Student: What chemical problem does this site pose for an antibody?

Tutor: The target, a DUF982 domain-containing protein from Phyllobacteriaceae, presents helices and loops where small and nonpolar side chains lie among arginines. A binder has to cover the nonpolar surface while accommodating those positive charges.

Student: The target sequence is MTAKAFSRPIFVKDEDQTIREIACITDALEFLTKWPENRRGPIHNTAVRACQAAREGRLTVDGARNAFAGFARSVRIREAGPVSVEPWMITPKRGRMPI

The starting antibody Fv is VH: QVQLPESGPRLVKPSETLSLTCSVSGESISSSNTIWTWIRQHPGKGLEWIGNIYTSGSTNYSPSLKTRLTISIDTSKNQFYLRLNSATAADTAVYYCARSHYFDDDDPINIGGMDVWGQGTTVTVSS VL: DIVMTQSPLSLPVTPGEPASISCRSSQSLLNGNGLDQLDWYLQKPGQSPQLLIYLAKLRDSGVPDRFSGSGSGTYFTLKISRVEAEDVGVYYCMQSIQTPLTFGQGTKVEIK

A model of the two together, with the target as the first chain:
Amino acid sequence: MTAKAFSRPIFVKDEDQTIREIACITDALEFLTKWPENRRGPIHNTAVRACQAAREGRLTVDGARNAFAGFARSVRIREAGPVSVEPWMITPKRGRMPI
Amino acid sequence: QVQLPESGPRLVKPSETLSLTCSVSGESISSSNTIWTWIRQHPGKGLEWIGNIYTSGSTNYSPSLKTRLTISIDTSKNQFYLRLNSATAADTAVYYCARSHYFDDDDPINIGGMDVWGQGTTVTVSS
Amino acid sequence: DIVMTQSPLSLPVTPGEPASISCRSSQSLLNGNGLDQLDWYLQKPGQSPQLLIYLAKLRDSGVPDRFSGSGSGTYFTLKISRVEAEDVGVYYCMQSIQTPLTFGQGTKVEIK
């Protein structure tokens, strides 16, 4: 099955402060591949591995989406979408730490 | 490149405090999204999680050790520490420090694996 | 506490042959983000543990592709497609979904 689209897109700030939409595995891998090599850490590498695994059917597409979102947050480029129709619908997940 | 040497006394007397240091090299201990962990291994046995500390100073402790356990961090020395009060022979083990990363998207945190370990230091609690 | 049960506890192997280790958890390791909080570690004789697989399925840097992880929820498998002599040691699974973090008992892999 070739459905590689995220359940919801992720919006990130590009190099020129431009908001970019990451809507699928391909978009995520293209973005991650362009990320500067000297700024690649374990979280960047995990996002790449998760997206590759999902492309190969070994991980869910939304699992890979979450790994990419975690990368974007860790490097502080994650943005809210241009207009969200769901901000009032945000249901915070439990803040469970693996403790 | 990142290394986590453990150090501290090899012999601790019963009732005294077991104190260990993990020195972080090749990386700042203040790196974002990082978890610093203590693990031990009793002679001939498997691995036991002791606890961890985030750069923020927030800690999680094994319930079986919690009343005797303190984990702390000193960012100026790039070190984190294990203190285990009232040591007994049951605390004899090899002690490891380890690093892992976490990531989140406004929601539950995800924990990566412990991808860097120290070489281990043996502590014997005996008269 | 989540109990992690490995099978087998001892695994004699012949180089060149496949090997498989299972890990069962007493509770689901699947988190709210759709990721299983399950790691695999190898402790070679006289060494510190080293990470092989994390999030059940992702191989750490430098880990050969003959190692693969699979499973979800409460049952997980580590496979070695062709065992090599350097693969001997004790293999541990570990869960990180809740405290205390807990390891399996270990599976000792050794050459026949």

How should I read the results?

Tutor: All structures and binding changes here are computed, with no measurement to confirm them. Numbering runs sequentially along each chain. Each design is compared with the reference, the best one so far.

Student: What happens with heavy D104V and I111P?

Tutor: The pair is predicted to diminish binding greatly. Both sit in CDR-H3, where D104 forms a salt bridge with target R73 and I111 has no steady contact. The variant has no reliable pose. Valine removes a charge and proline restricts the backbone, so either could be responsible.

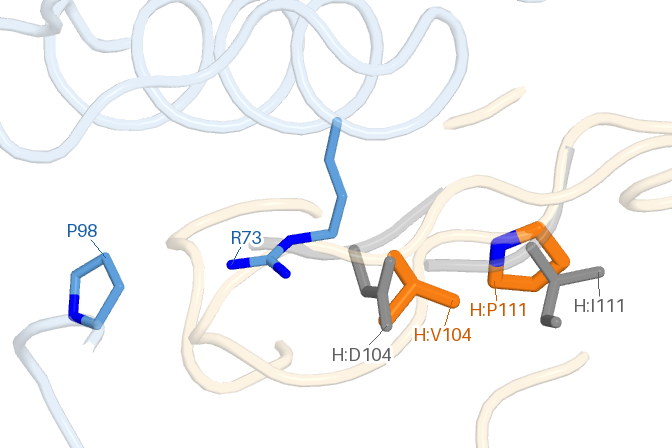
Heavy D104V and I111P near target R73 and P98, with old side chains in gray, new ones in orange and target residues in blue. In every panel, a dashed line is a polar contact in that particular model; the text counts only contacts that most of the models share.

Student: And light G34D with K57L?

Tutor: These are predicted to boost binding greatly, and this design becomes the reference. In CDR-L1, G34 only grazes target T60, whereas aspartate packs against it and makes a hydrogen bond. In CDR-L2, L57 still has a backbone hydrogen bond with target R58 and adds packing on target L59. Heavy N110 loses its hydrogen bond to target N66, and light N33 switches to a backbone one. A polar partner for threonine and a nonpolar one for leucine both make sense, but their shares cannot be separated.

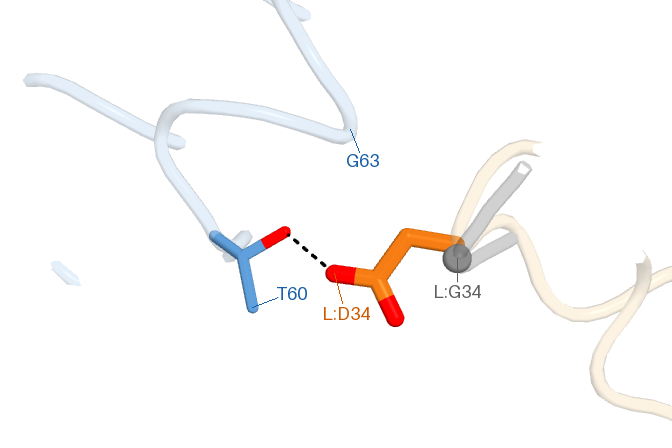
Light G34D beside target T60 and G63.

Student: How do light L58I and S61G fare?

Tutor: They are far inferior by the score. In the reference, these CDR-L2 residues meet a target helix: L58 packs on R49 and A50, and S61 hydrogen-bonds to R49. No dependable pose emerges for the variant. Altered branching or the missing hydroxyl might disturb that fit.

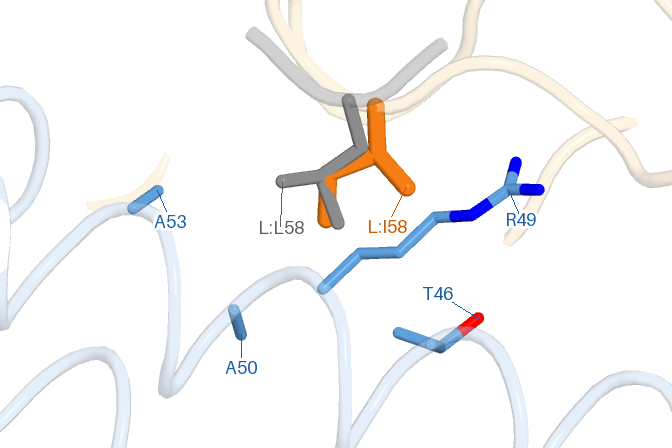
Light L58I with target T46, R49, A50 and A53.

Student: What about heavy N33R and D104T?

Tutor: Together they are expected to hurt. In CDR-H1, N33 just brushes target S74, while arginine packs on target I43, R73 and S74. Position 104 goes from light contact with target G70 and R73 to grazing R73 alone. Despite the added packing, making the binder more positive beside an arginine may be costly.

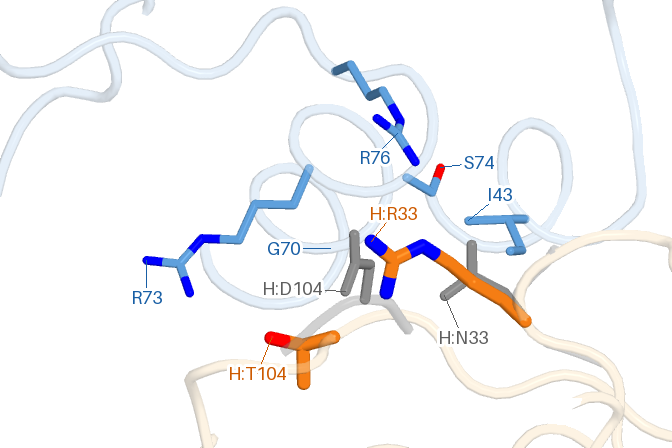
Heavy N33R and D104T among target I43, G70, R73, S74 and R76.

Student: Suppose we take heavy D106F and light L55V.

Tutor: A large drop in binding is predicted. D106, in CDR-H3, has a salt bridge with target R73, which phenylalanine hardly touches. In CDR-L2, the faint contact of L55 with target T46 disappears. The lost charge pair is a plausible cause, but this design cannot apportion the blame.

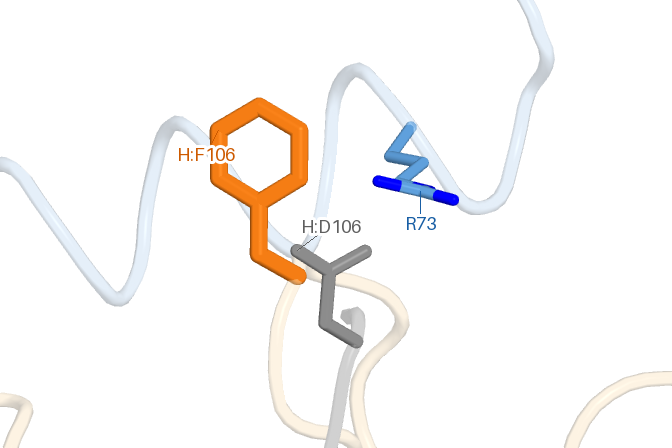
Heavy D106F next to target R73.

Student: What do heavy Y102D and light L58R do?

Tutor: They are expected to hurt badly. Y102, in CDR-H3, only skims target I43, while L58 rests on target R49 and A50. The variant's pose is uncertain. An arginine facing R49 could be repelled, and the tyrosine might support its own loop.

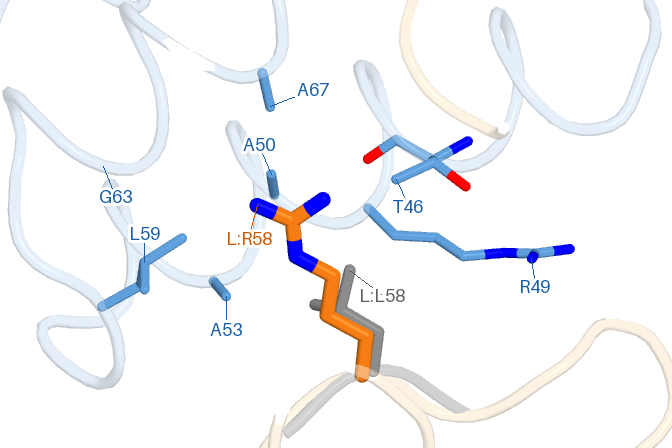
Light L58R, laid onto the earlier design's pose, with target T46, R49, A50, A53, L59, G63 and A67.

Student: And light D34Y with S61H?

Tutor: By the score, this design is far inferior. D34 hydrogen-bonds to target T60, and S61 to target R49. With rings in both places, the complex cannot be modelled with confidence. Perhaps these spots suit short polar groups better.

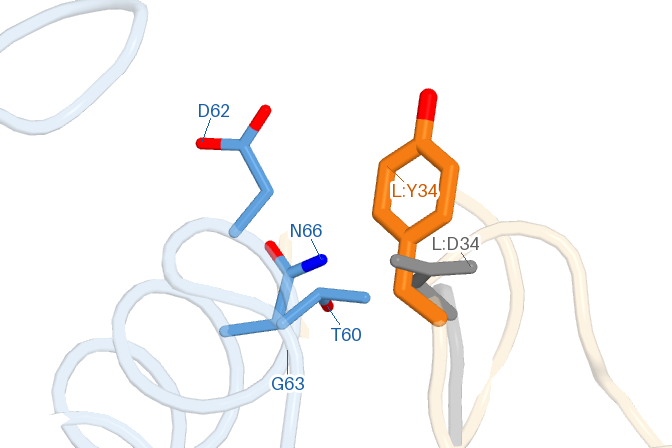
Light D34Y near target T60, D62, G63 and N66.

Student: What comes of heavy D115I and light D34T?

Tutor: They are predicted to diminish binding sharply. In CDR-H3, I115 packs on target P42, which aspartate scarcely reaches. T34 packs on target D62 and G63 but gives up the hydrogen bond and packing with target T60. Light Y54 also loses its hydrogen bond to target R49. The new packing apparently fails to repay those losses.

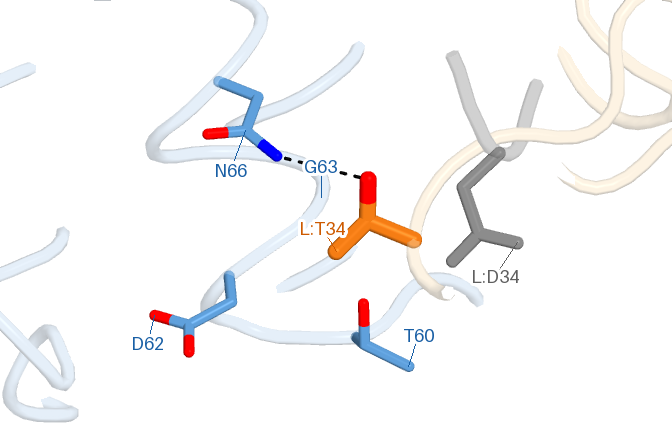
Light D34T with target T60, D62, G63 and N66.

Student: How about heavy F103L with light D34G?

Tutor: This pair, too, is expected to hurt greatly. F103, in CDR-H3, lies against target I43, T46, A67 and G70; leucine merely brushes I43, T46 and G70. Glycine at light 34 loses hold of target T60, and the pose shifts. A broad ring probably covers this helical surface better, though both contacts weaken together.

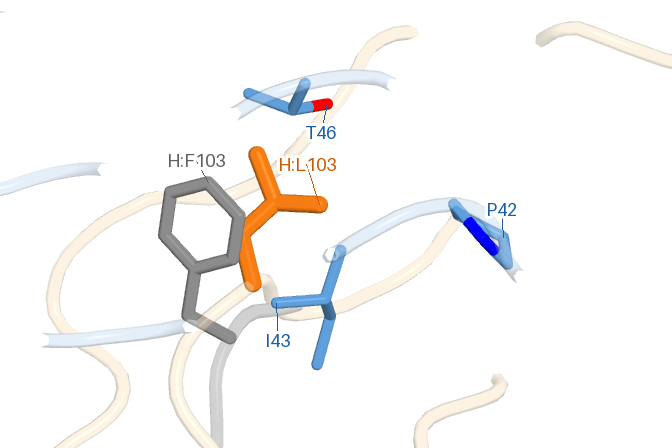
Heavy F103L with target P42, I43 and T46, the old binder laid onto the new pose.

Student: What does light L35I do by itself?

Tutor: It is inferior by the score. In CDR-L1, leucine packs on target L59 and G63, while isoleucine retains only G63. The two are the same size, but isoleucine branches nearer the backbone, which seems to cost it the reach to L59.

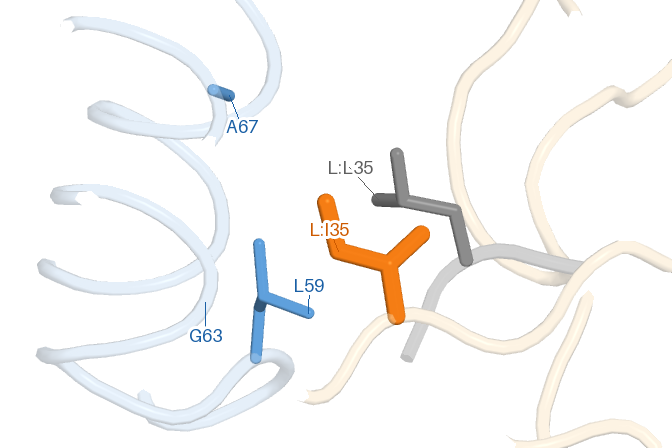
Light L35I with target L59, G63 and A67.

Student: And light L35Y?

Tutor: Tyrosine is predicted to diminish binding as well. It keeps target L59 and G63, adds packing on target N66 and hydrogen-bonds to the backbone of G63. Heavy N110 and light N33 regain hydrogen bonds to N66, but N33 loses its backbone bond, and light L58 comes off target A50. Taken with isoleucine, this suggests that leucine's particular shape matters more than extra contacts.

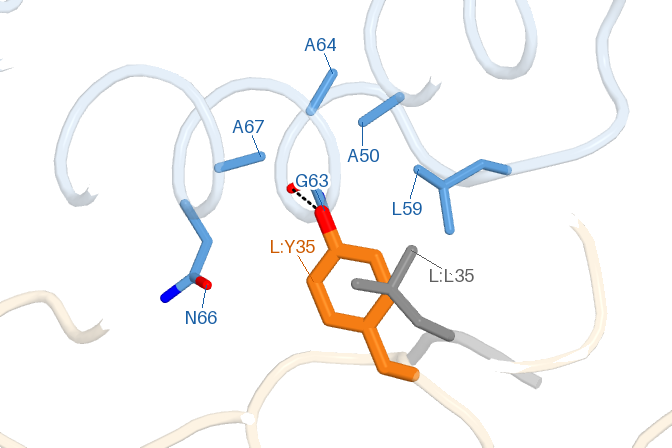
Light L35Y among target A50, L59, G63, A64, N66 and A67.

Student: What of heavy D104Q and light L58E?

Tutor: The result is far inferior by the score, with no trustworthy pose. In the reference, D104 lightly touches target G70 and R73, and L58 packs on target R49 and A50. Glutamate might seem a natural partner for R49, but it sacrifices nonpolar surface. Isoleucine, arginine and glutamate here all accompany large losses, hinting that leucine fits best, although each comes with another substitution.

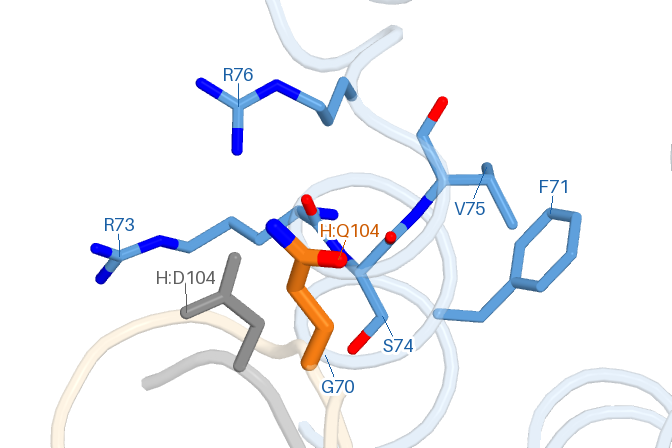
Heavy D104Q, laid onto the earlier design's pose, with target G70, F71, R73, S74, V75 and R76.

Student: What happens with light N33Q and L35S?

Tutor: Binding is predicted to diminish greatly. N33 packs on target N66 and shares a backbone hydrogen bond with it, while L35 covers target L59 and G63. The variant finds no convincing pose. Serine lacks leucine's nonpolar bulk, and the longer glutamine may also sit poorly.

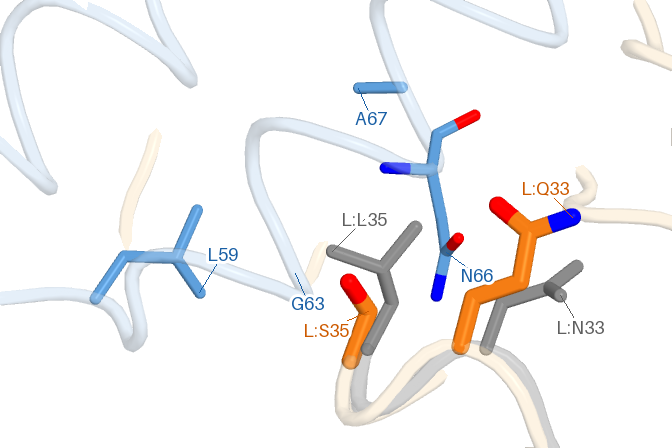
Light N33Q and L35S, laid onto the earlier design's pose, with target L59, G63, N66 and A67.

Student: And light Y54S, in the framework?

Tutor: That substitution alone is expected to hurt severely. Y54 packs on target T46 and hydrogen-bonds to both T46 and R49. The serine variant has no reliable pose. Serine keeps a hydroxyl, but presumably needs the missing ring to deliver it and supply the packing.

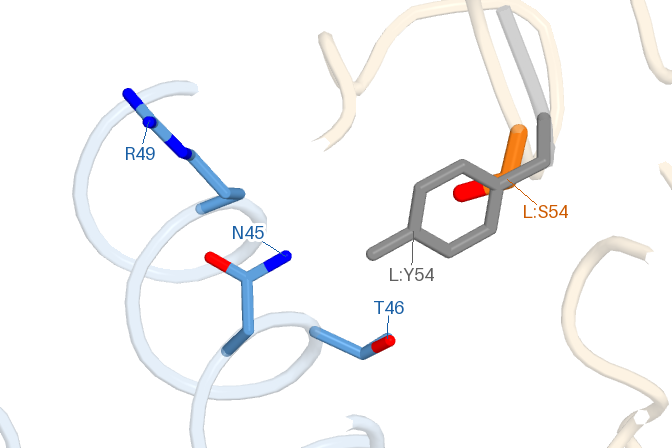
Light Y54S with target N45, T46 and R49.

Student: What about light L55V on its own?

Tutor: It is far inferior by the score. Leucine only grazes target T46, yet with valine the pose is uncertain, so the contacts do not explain the loss. L55 may help shape CDR-L2. Since this substitution suffices for a large drop, the earlier pairing says little about heavy D106F.

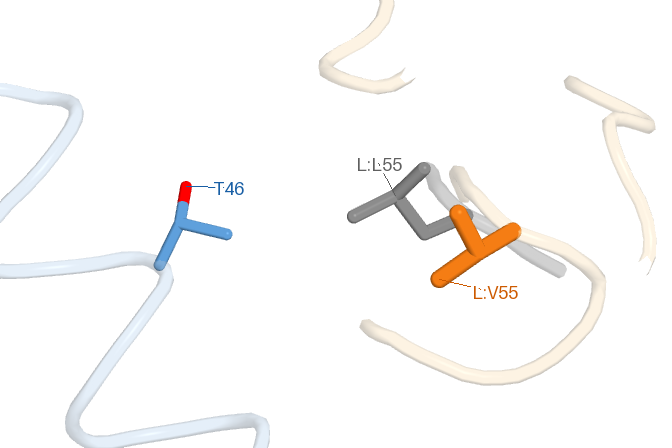
Light L55V beside target T46.

Student: How do heavy S56N and D107Y fare?

Tutor: They are expected to help, and both pass into the new reference. Neither old residue has a steady target contact. N56, in CDR-H2, now brushes target I99, and Y107, in CDR-H3, packs on target R96, while heavy F103 loses its packing on target T46. An aromatic ring can lie favorably against arginine, though neither substitution is isolated.

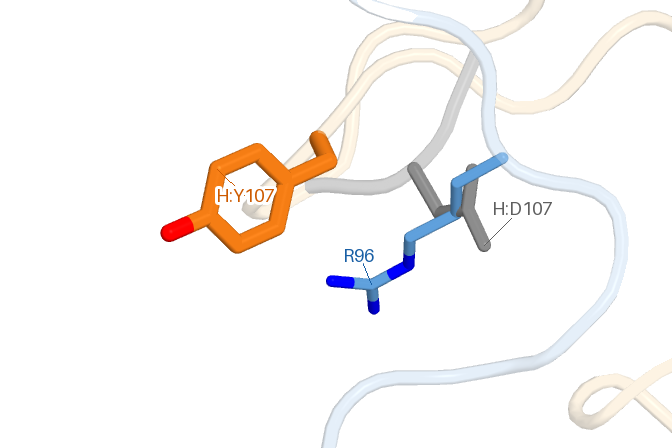
Heavy D107Y with target R96, the old binder laid onto the new pose.

Student: And heavy G112L?

Tutor: It is superior by the score and is carried forward as the reference. This CDR-H3 glycine has no steady contact, whereas leucine packs on target I43 and T46. The pose shifts: heavy D104 trades packing on target R73 for a salt bridge, and heavy D105 gains one with target R78. Leucine seems to fill unused space on the helix and may settle the loop nearer those arginines.

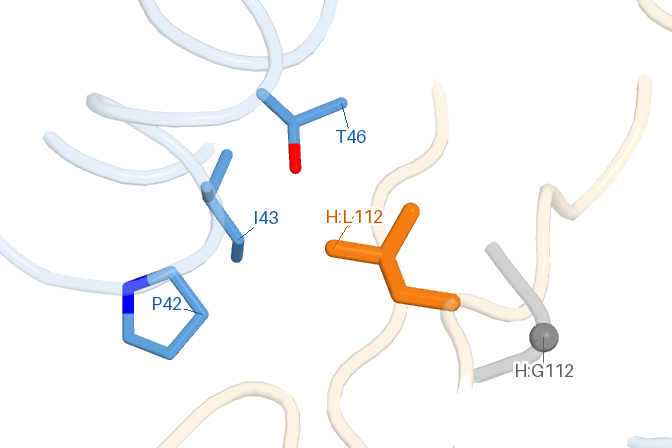
Heavy G112L with target P42, I43 and T46.

Student: What does heavy D105T do?

Tutor: Predicted binding is about unchanged, so the reference keeps its aspartate. Threonine preserves the packing on target A69 but loses the salt bridge with target R78. That bridge appears to add little, perhaps because water competes for both charges.

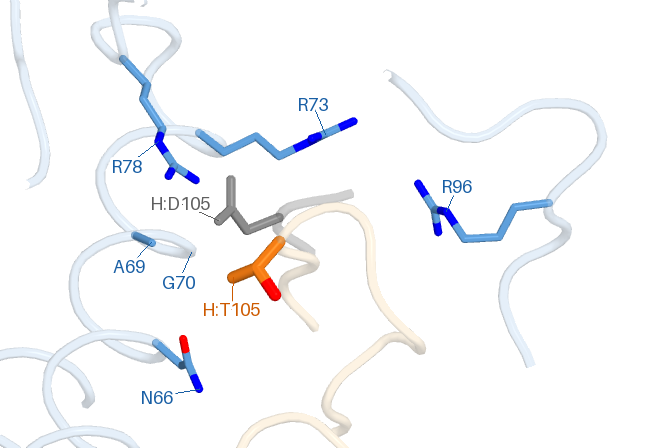
Heavy D105T among target N66, A69, G70, R73, R78 and R96.

Student: Which design is best overall?

Tutor: The one combining light G34D and K57L with heavy S56N, D107Y and G112L. It is far superior to the start by the score, with a confidently modelled interface.

Its sequence is VH: QVQLPESGPRLVKPSETLSLTCSVSGESISSSNTIWTWIRQHPGKGLEWIGNIYTNGSTNYSPSLKTRLTISIDTSKNQFYLRLNSATAADTAVYYCARSHYFDDDYPINILGMDVWGQGTTVTVSS VL: DIVMTQSPLSLPVTPGEPASISCRSSQSLLNGNDLDQLDWYLQKPGQSPQLLIYLALLRDSGVPDRFSGSGSGTYFTLKISRVEAEDVGVYYCMQSIQTPLTFGQGTKVEIK

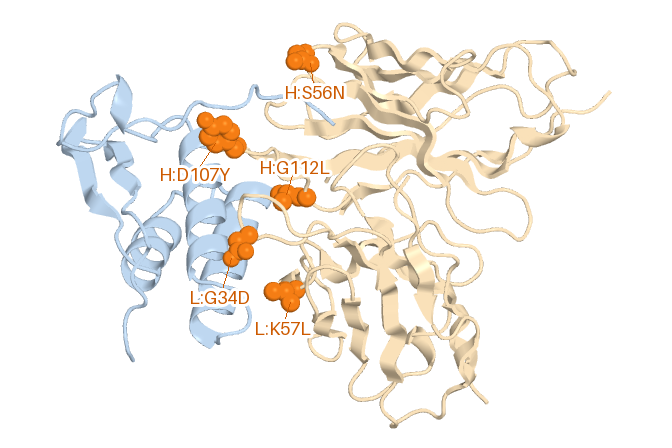
The whole final complex, with the target in pale blue, the binder in pale orange and side chains that differ from the start as orange spheres.

Student: So what does this target want from a binder?

Tutor: The predictions favor well-fitted nonpolar side chains with precisely placed polar groups. Single substitutions give the clearest support: heavy L112 on target I43 and T46, light L35 on target L59 and G63, light Y54 bonding to target T46 and R49, and light L55, despite its scant contact.

Paired substitutions suggest more tentatively a short hydrogen-bonding aspartate at light 34 for target T60, leucines at light 57 and 58 for target L59, R49 and A50, and a serine at light 61 for R49. They also favor an aromatic ring at heavy 103 over target I43, A67 and G70. Heavy D104 and D106 pair with target R73, while heavy 105 tolerates losing its charge.

The predictions argue against shrinking light Y54, replacing the leucines at light 35 and 55 even with close relatives, and, less certainly, placing arginines beside the target's own. Extra contacts appear to help only when they suit the fit around them.